The starting design is a 68-residue helical minibinder that lays its second and third helices against a bacterial DUF433 domain-containing protein.

Target sequence: MSLTTGLLNRITQTPGQCGGRPCIRGMRIRATDILEMLAENVSVTEILEDFPDLELADIQACLLFAARRTDFPNCSNDKNSINSTSPSASCRSA

Starting binder: SPMLEKVKKLAEKLVKKVSPEEAKTITLHVNALDNFAKQMGKELPALIDLMASPMLSSLETIEERVNQ

Binder helix 2 sets A32 against target L35 and L38, and F36 among target V44, L56, I59 and L63, while binder H29, N35 and Q39 hydrogen-bond to the target backbone. Helix 3 runs past target T4, Q60, A67 and T70. All structures and binding effects here are computed, and none has been tested experimentally. Each design is compared with the parent sequence, the best one so far.

## Design 1: E21→A + L28→V

On binder helix 2, E21 grazes target N77, and L28 rests on target L35 and E36. Predicted binding after these replacements is about the same, and the parent sequence stays. V28 keeps both contacts and A21 only brushes target P73, suggesting that a smaller hydrophobic residue suffices at 28.

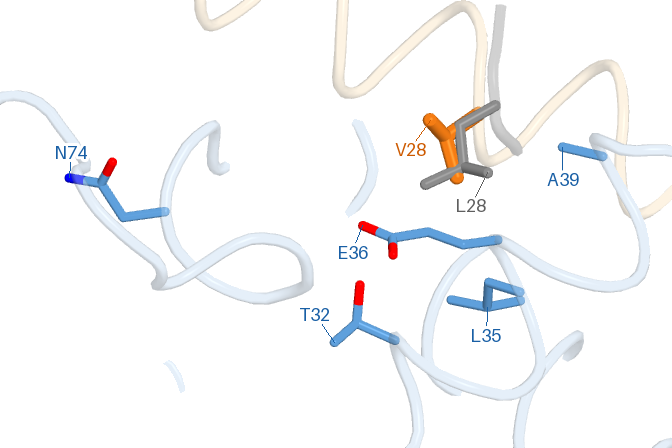
L28→V near target L35 and E36, with the old side chain gray, the new one orange and target residues blue. Each close-up shows one of several predicted models, with close polar atoms joined by dashes; a bond that most other predictions lack is treated as absent in the text.

## Design 2: L44→M + L47→M

Binder L44, in the loop before helix 3, grazes target Q60, and L47, on that helix, packs against it. The predicted consequence is that binding improves, making this the parent sequence. M44 reaches target L56, and M47 adds target L3 and L7. Long, flexible methionine may reach hydrophobic surfaces that leucine misses.

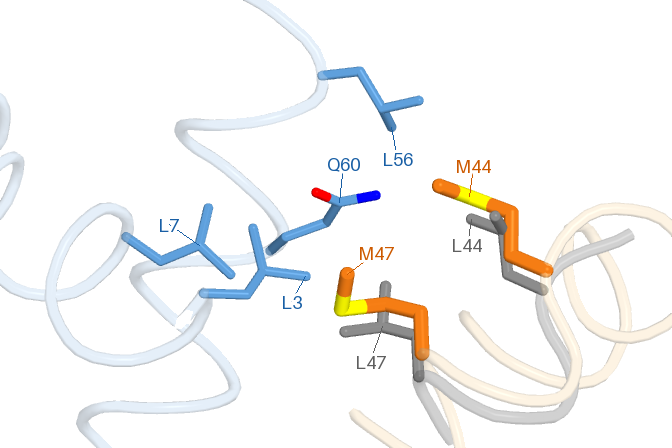
L44→M + L47→M with target L3, L7, L56 and Q60.

## Design 3: A32→Y + T61→K

Binder A32 sits against target L35 and L38, while T61, on helix 3, skims target D71. After these replacements, the binder shows a large predicted loss in affinity, and both are discarded. No reliable bound arrangement emerges. Tyrosine probably overfills the space at 32, though K61 may contribute.

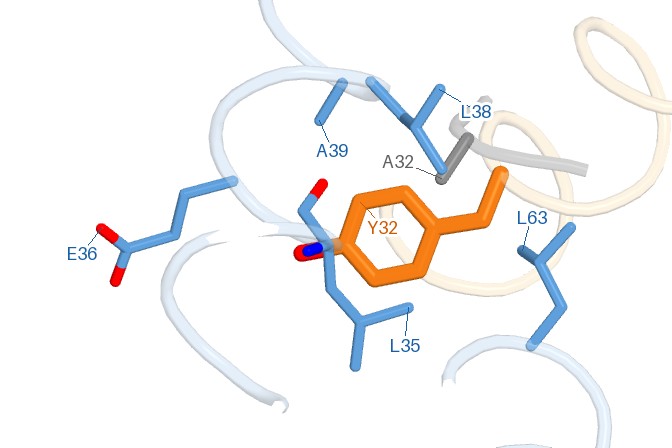
A32→Y near target L35, L38 and L63.

## Design 4: M44→I + M47→F

Binder M44 contacts target L56, and M47 contacts target L3, L7 and Q60. After the replacements, modeled affinity is lower, so the methionines stay. I44 merely brushes target Q60 and F47 packs against Q60 alone. Losing the target leucines plausibly explains the drop.

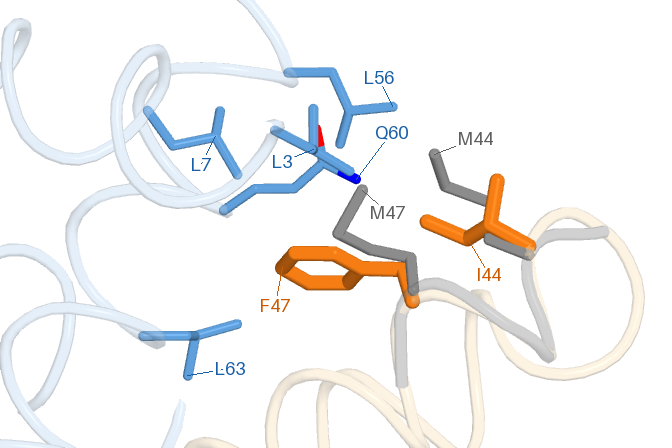
M44→I + M47→F with target L3, L7, L56 and Q60.

## Design 5: A32→R

The methyl group of binder A32 faces target L35 and L38. Given arginine here, the binder is expected to bind far worse, and alanine stays. The complex can no longer be modeled with confidence. This lone replacement suggests that a long, charged side chain does not fit a snug hydrophobic site.

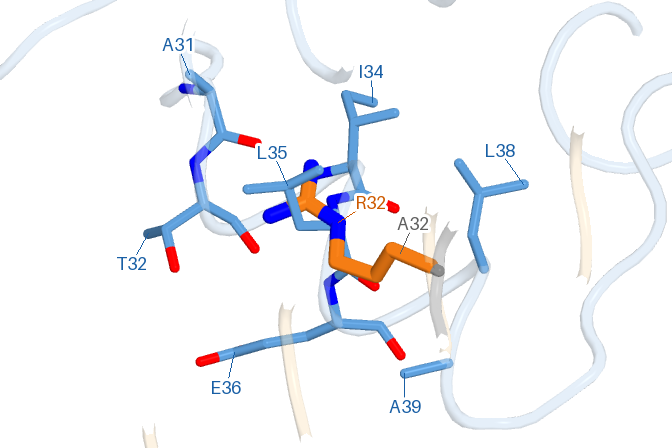
A32→R, overlaid on the parent sequence's pose, near target L35 and L38.

## Design 6: M44→I + L50→E

Binder M44 rests on target L56, and L50, on helix 3, on target T4. Predicted binding after this pair is weaker, and neither is kept. I44 and E50 only graze target Q60 and L3, respectively. Binder M47 also loses target L7, and binder M51 loses target L64. Either replacement could be loosening the hydrophobic packing.

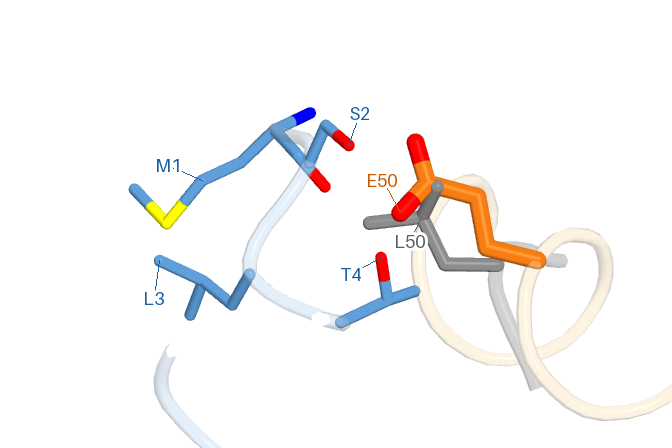
L50→E beside target L3 and T4.

## Design 7: H29→R + M40→Q

On helix 2, binder H29 hydrogen-bonds to target T70 and the A66 backbone, while binder M40 touches target L56. The computed result is that binding improves, and this becomes the parent sequence.

R29 lies along target A66 and R69, despite the latter's like charge, and bonds to the target D71 backbone. Q40 meets target V44. Binder E22, T25 and I26 gather against target F72, while binder P54 and S58 lose some packing. The new backbone bond and aromatic contacts may outweigh those costs, but neither replacement can be credited alone.

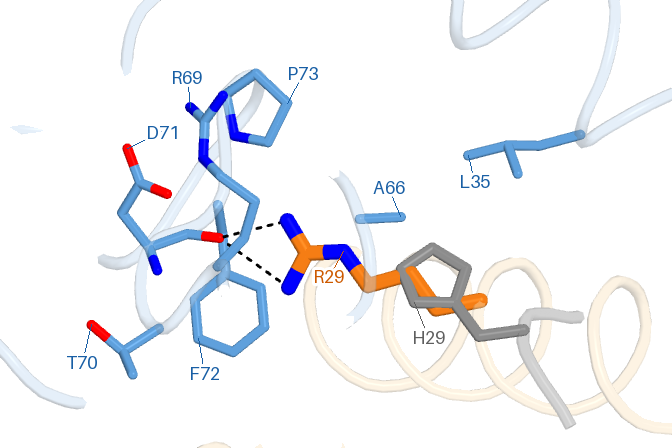
H29→R among target A66, R69, D71 and F72.

## Design 8: K6→R + L50→K

Binder K6, on helix 1, has no consistent target contact, whereas L50 lies against target L3 and T4. After these replacements, predicted affinity falls far below that of the parent sequence, which stays. There is no dependable pose to inspect. Placing a charge at the packing position 50 is the likelier cause.

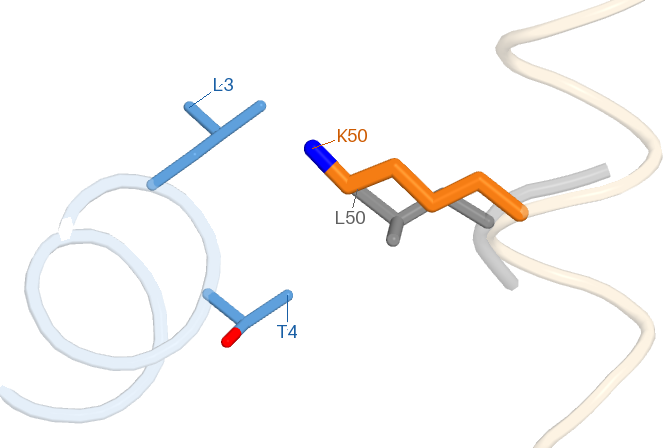
L50→K, overlaid on the parent sequence's pose, beside target L3 and T4.

## Design 9: M44→I + L50→M

Binder M44 touches target L56, and L50 touches target L3 and T4. With both replaced, modeled affinity is much lower, and the pair is dropped. M50 preserves leucine's contacts, but I44 has no stable partner. This points toward position 44, although isoleucine is not tested there alone.

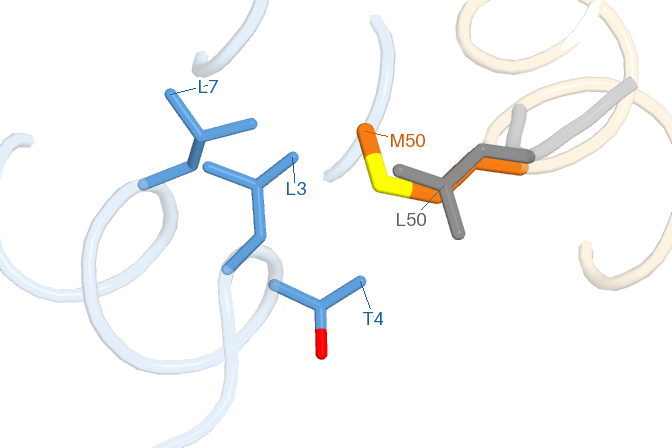
L50→M near target L3, T4 and L7.

## Design 10: E22→L + L33→I

On helix 2, binder E22 leans on target F72, and L33 skims target L63. Given these replacements, the binder is expected to bind far worse, so the parent sequence stands. L22 still meets F72, and I33 brushes target L63 and A67. Binder R29 moves its backbone bond from target D71 to A66, and binder L50 and M51 lose target L3 and L64, respectively. The cost may therefore be indirect.

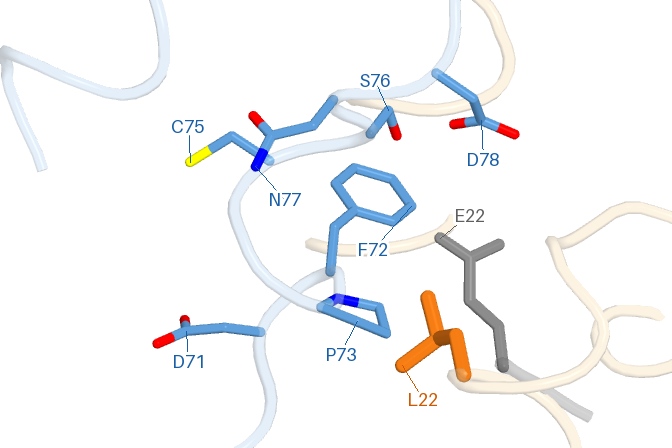
E22→L near target F72 and P73.

## Design 11: M47→L

In the current parent sequence, binder M47 packs against target Q60. Predicted binding after this return to leucine is much weaker, so methionine stays. L47 also meets Q60, and local contacts do not explain the size of the loss. Farther away, binder R29 loses its bond to target D71 and binder I62 leaves target T70, hinting that side-chain shape at 47 affects how the binder seats.

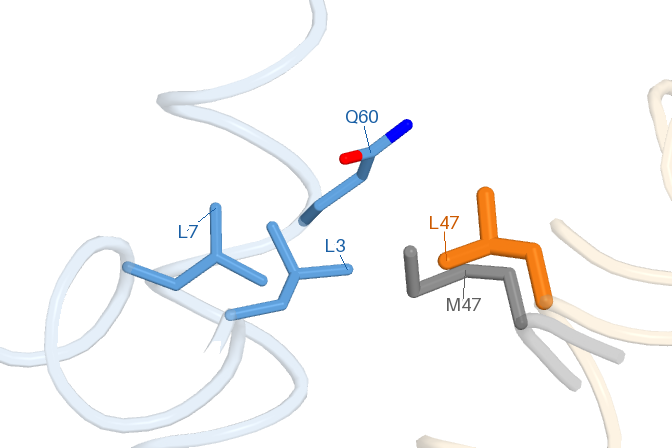
M47→L with target L3, L7 and Q60.

## Design 12: Q39→A + M55→V

Binder Q39 bonds to the backbone of target V42 and V44, and M55, on helix 3, covers target A67. The predicted consequence is that binding worsens greatly, and neither replacement is kept. The binder's placement becomes uncertain. Alanine cannot make glutamine's hydrogen bonds and valine lacks methionine's reach, so either could be responsible.

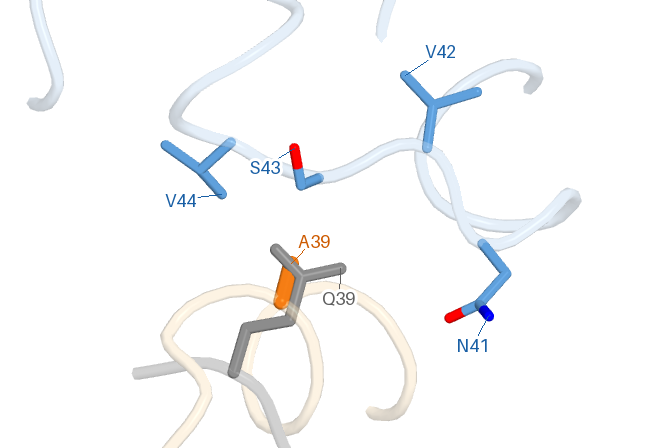
Q39→A beside target V42, S43 and V44.

## Design 13: P54→D

Binder P54, on helix 3, lightly touches target L64, A67 and R68. After this replacement, the binder shows a predicted gain in affinity and becomes the parent sequence. D54 packs against target R68 and forms a salt bridge with it. Target Q60 passes from binder M47 to M44, and binder L50 loses target L3. Charge pairing is the likely benefit, though removing a helical proline may also help.

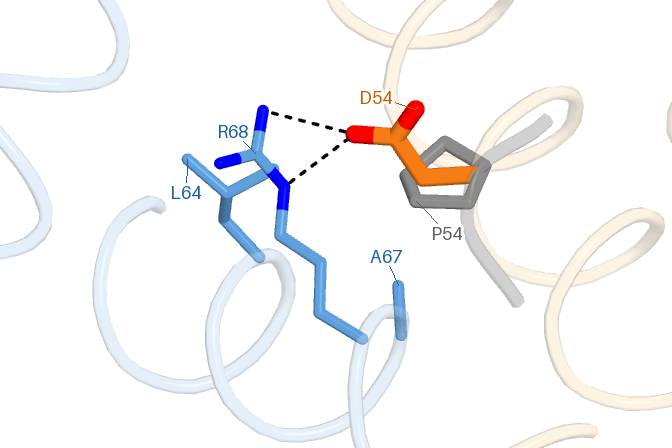
P54→D with target L64, A67 and R68.

## Design 14: N35→R

Binder N35, on helix 2, hydrogen-bonds to the backbone of target L38 and A39. After this replacement, computed affinity is far lower, and asparagine stays. No trustworthy complex results. Arginine is probably too long to reproduce the short amide's bonding geometry.

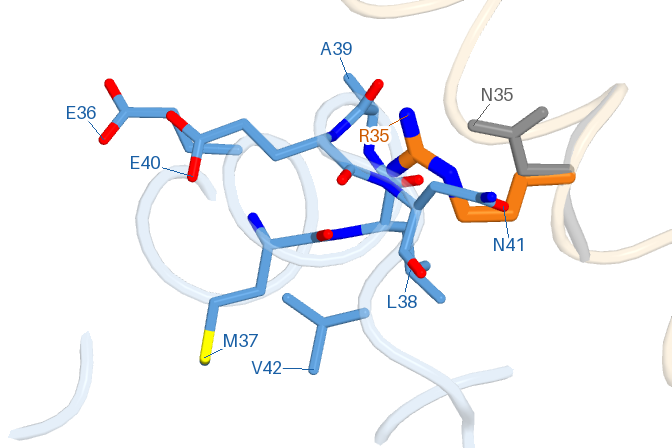
N35→R, overlaid on the parent sequence's pose, near target L38, A39 and N41.

## Design 15: T25→I + S58→V

Binder T25, on helix 2, contacts target F72 and S93, and S58, on helix 3, bonds to the target A67 backbone. Given this pair, the binder is expected to bind worse, so the parent sequence stays. Both new residues meet F72, and V58 also touches target T70. Valine cannot make serine's hydrogen bond, and binder R29 trades its bond to target D71 for bonds to A66 and R69. Either change may outweigh the added packing.

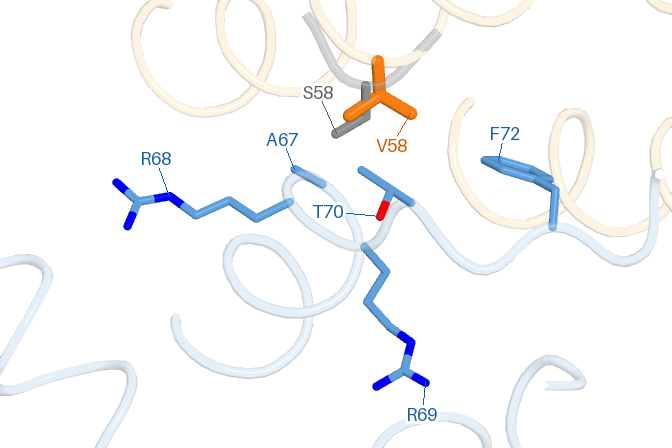
S58→V near target A67, T70 and F72.

## Design 16: R65→E

Binder R65, late in helix 3, rests on target T70 and bonds to its backbone. The modeled result is that binding roughly holds, and the parent sequence is retained. E65 forms a salt bridge with target R92, while binder S19 gains hydrogen bonding and packing with target C91. The new contacts seem to offset the lost ones.

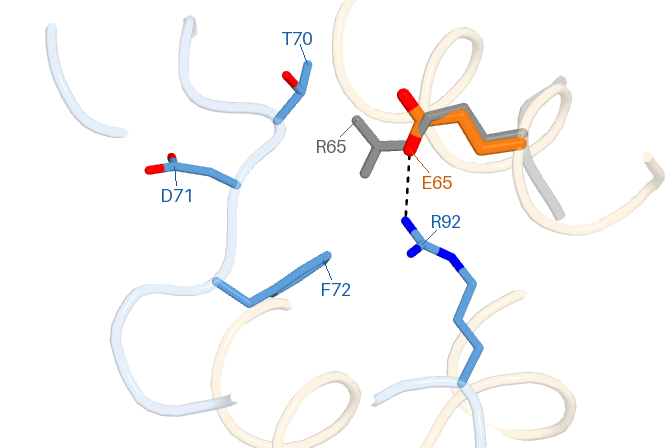
R65→E with target T70 and R92.

## Design 17: Q40→F + D54→R

Binder Q40 touches target V44, and D54 pairs with target R68. After these replacements, the binder shows a large predicted loss in affinity, and both are discarded. F40 meets target V44 and L56, while R54 rests on target A67, close to the positive R68. The binder shifts, and its E22, T25 and I26 leave target F72. Turning attraction into repulsion is a plausible cause, though F40 may share responsibility.

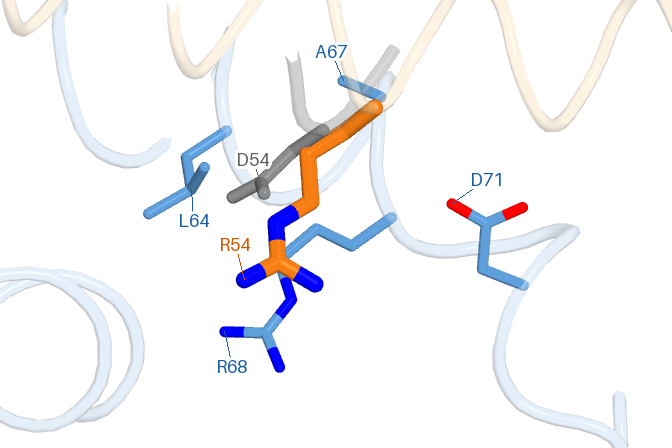
D54→R near target A67 and R68.

## The resulting binder

Design 13 is the best overall, with far better predicted binding than the start. It carries H29→R + M40→Q + L44→M + L47→M + P54→D.

Final binder: SPMLEKVKKLAEKLVKKVSPEEAKTITLRVNALDNFAKQQGKEMPAMIDLMASDMLSSLETIEERVNQ

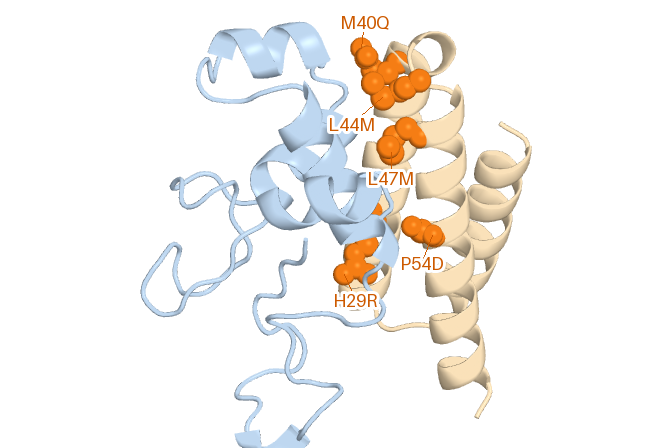
The final complex, with the target pale blue, the binder pale orange and side chains that differ from the start as orange spheres.

The predictions favor a hydrophobic center with a small binder residue at 32 and flexible methionines at 44 and 47, reaching target L56, L3 and L7. Binder F36 and M51 also pack there, though neither is varied. Around this center, they favor backbone hydrogen bonds from binder N35, Q39 and S58, R29 together with Q40, and aspartate at 54 opposite target R68. Binder positions 22, 25, 26 and 62 cradle target F72, while 21, 28 and 65 tolerate the replacements tried.

Single replacements argue against arginine at 32 or 35 and leucine at 47. Less certainly, because they come in pairs, the predictions disfavor aromatic bulk at 32 or 47, isoleucine at 44, either charge at 50, positive charge at 54, and removing the hydrogen-bonding groups at 39 and 58.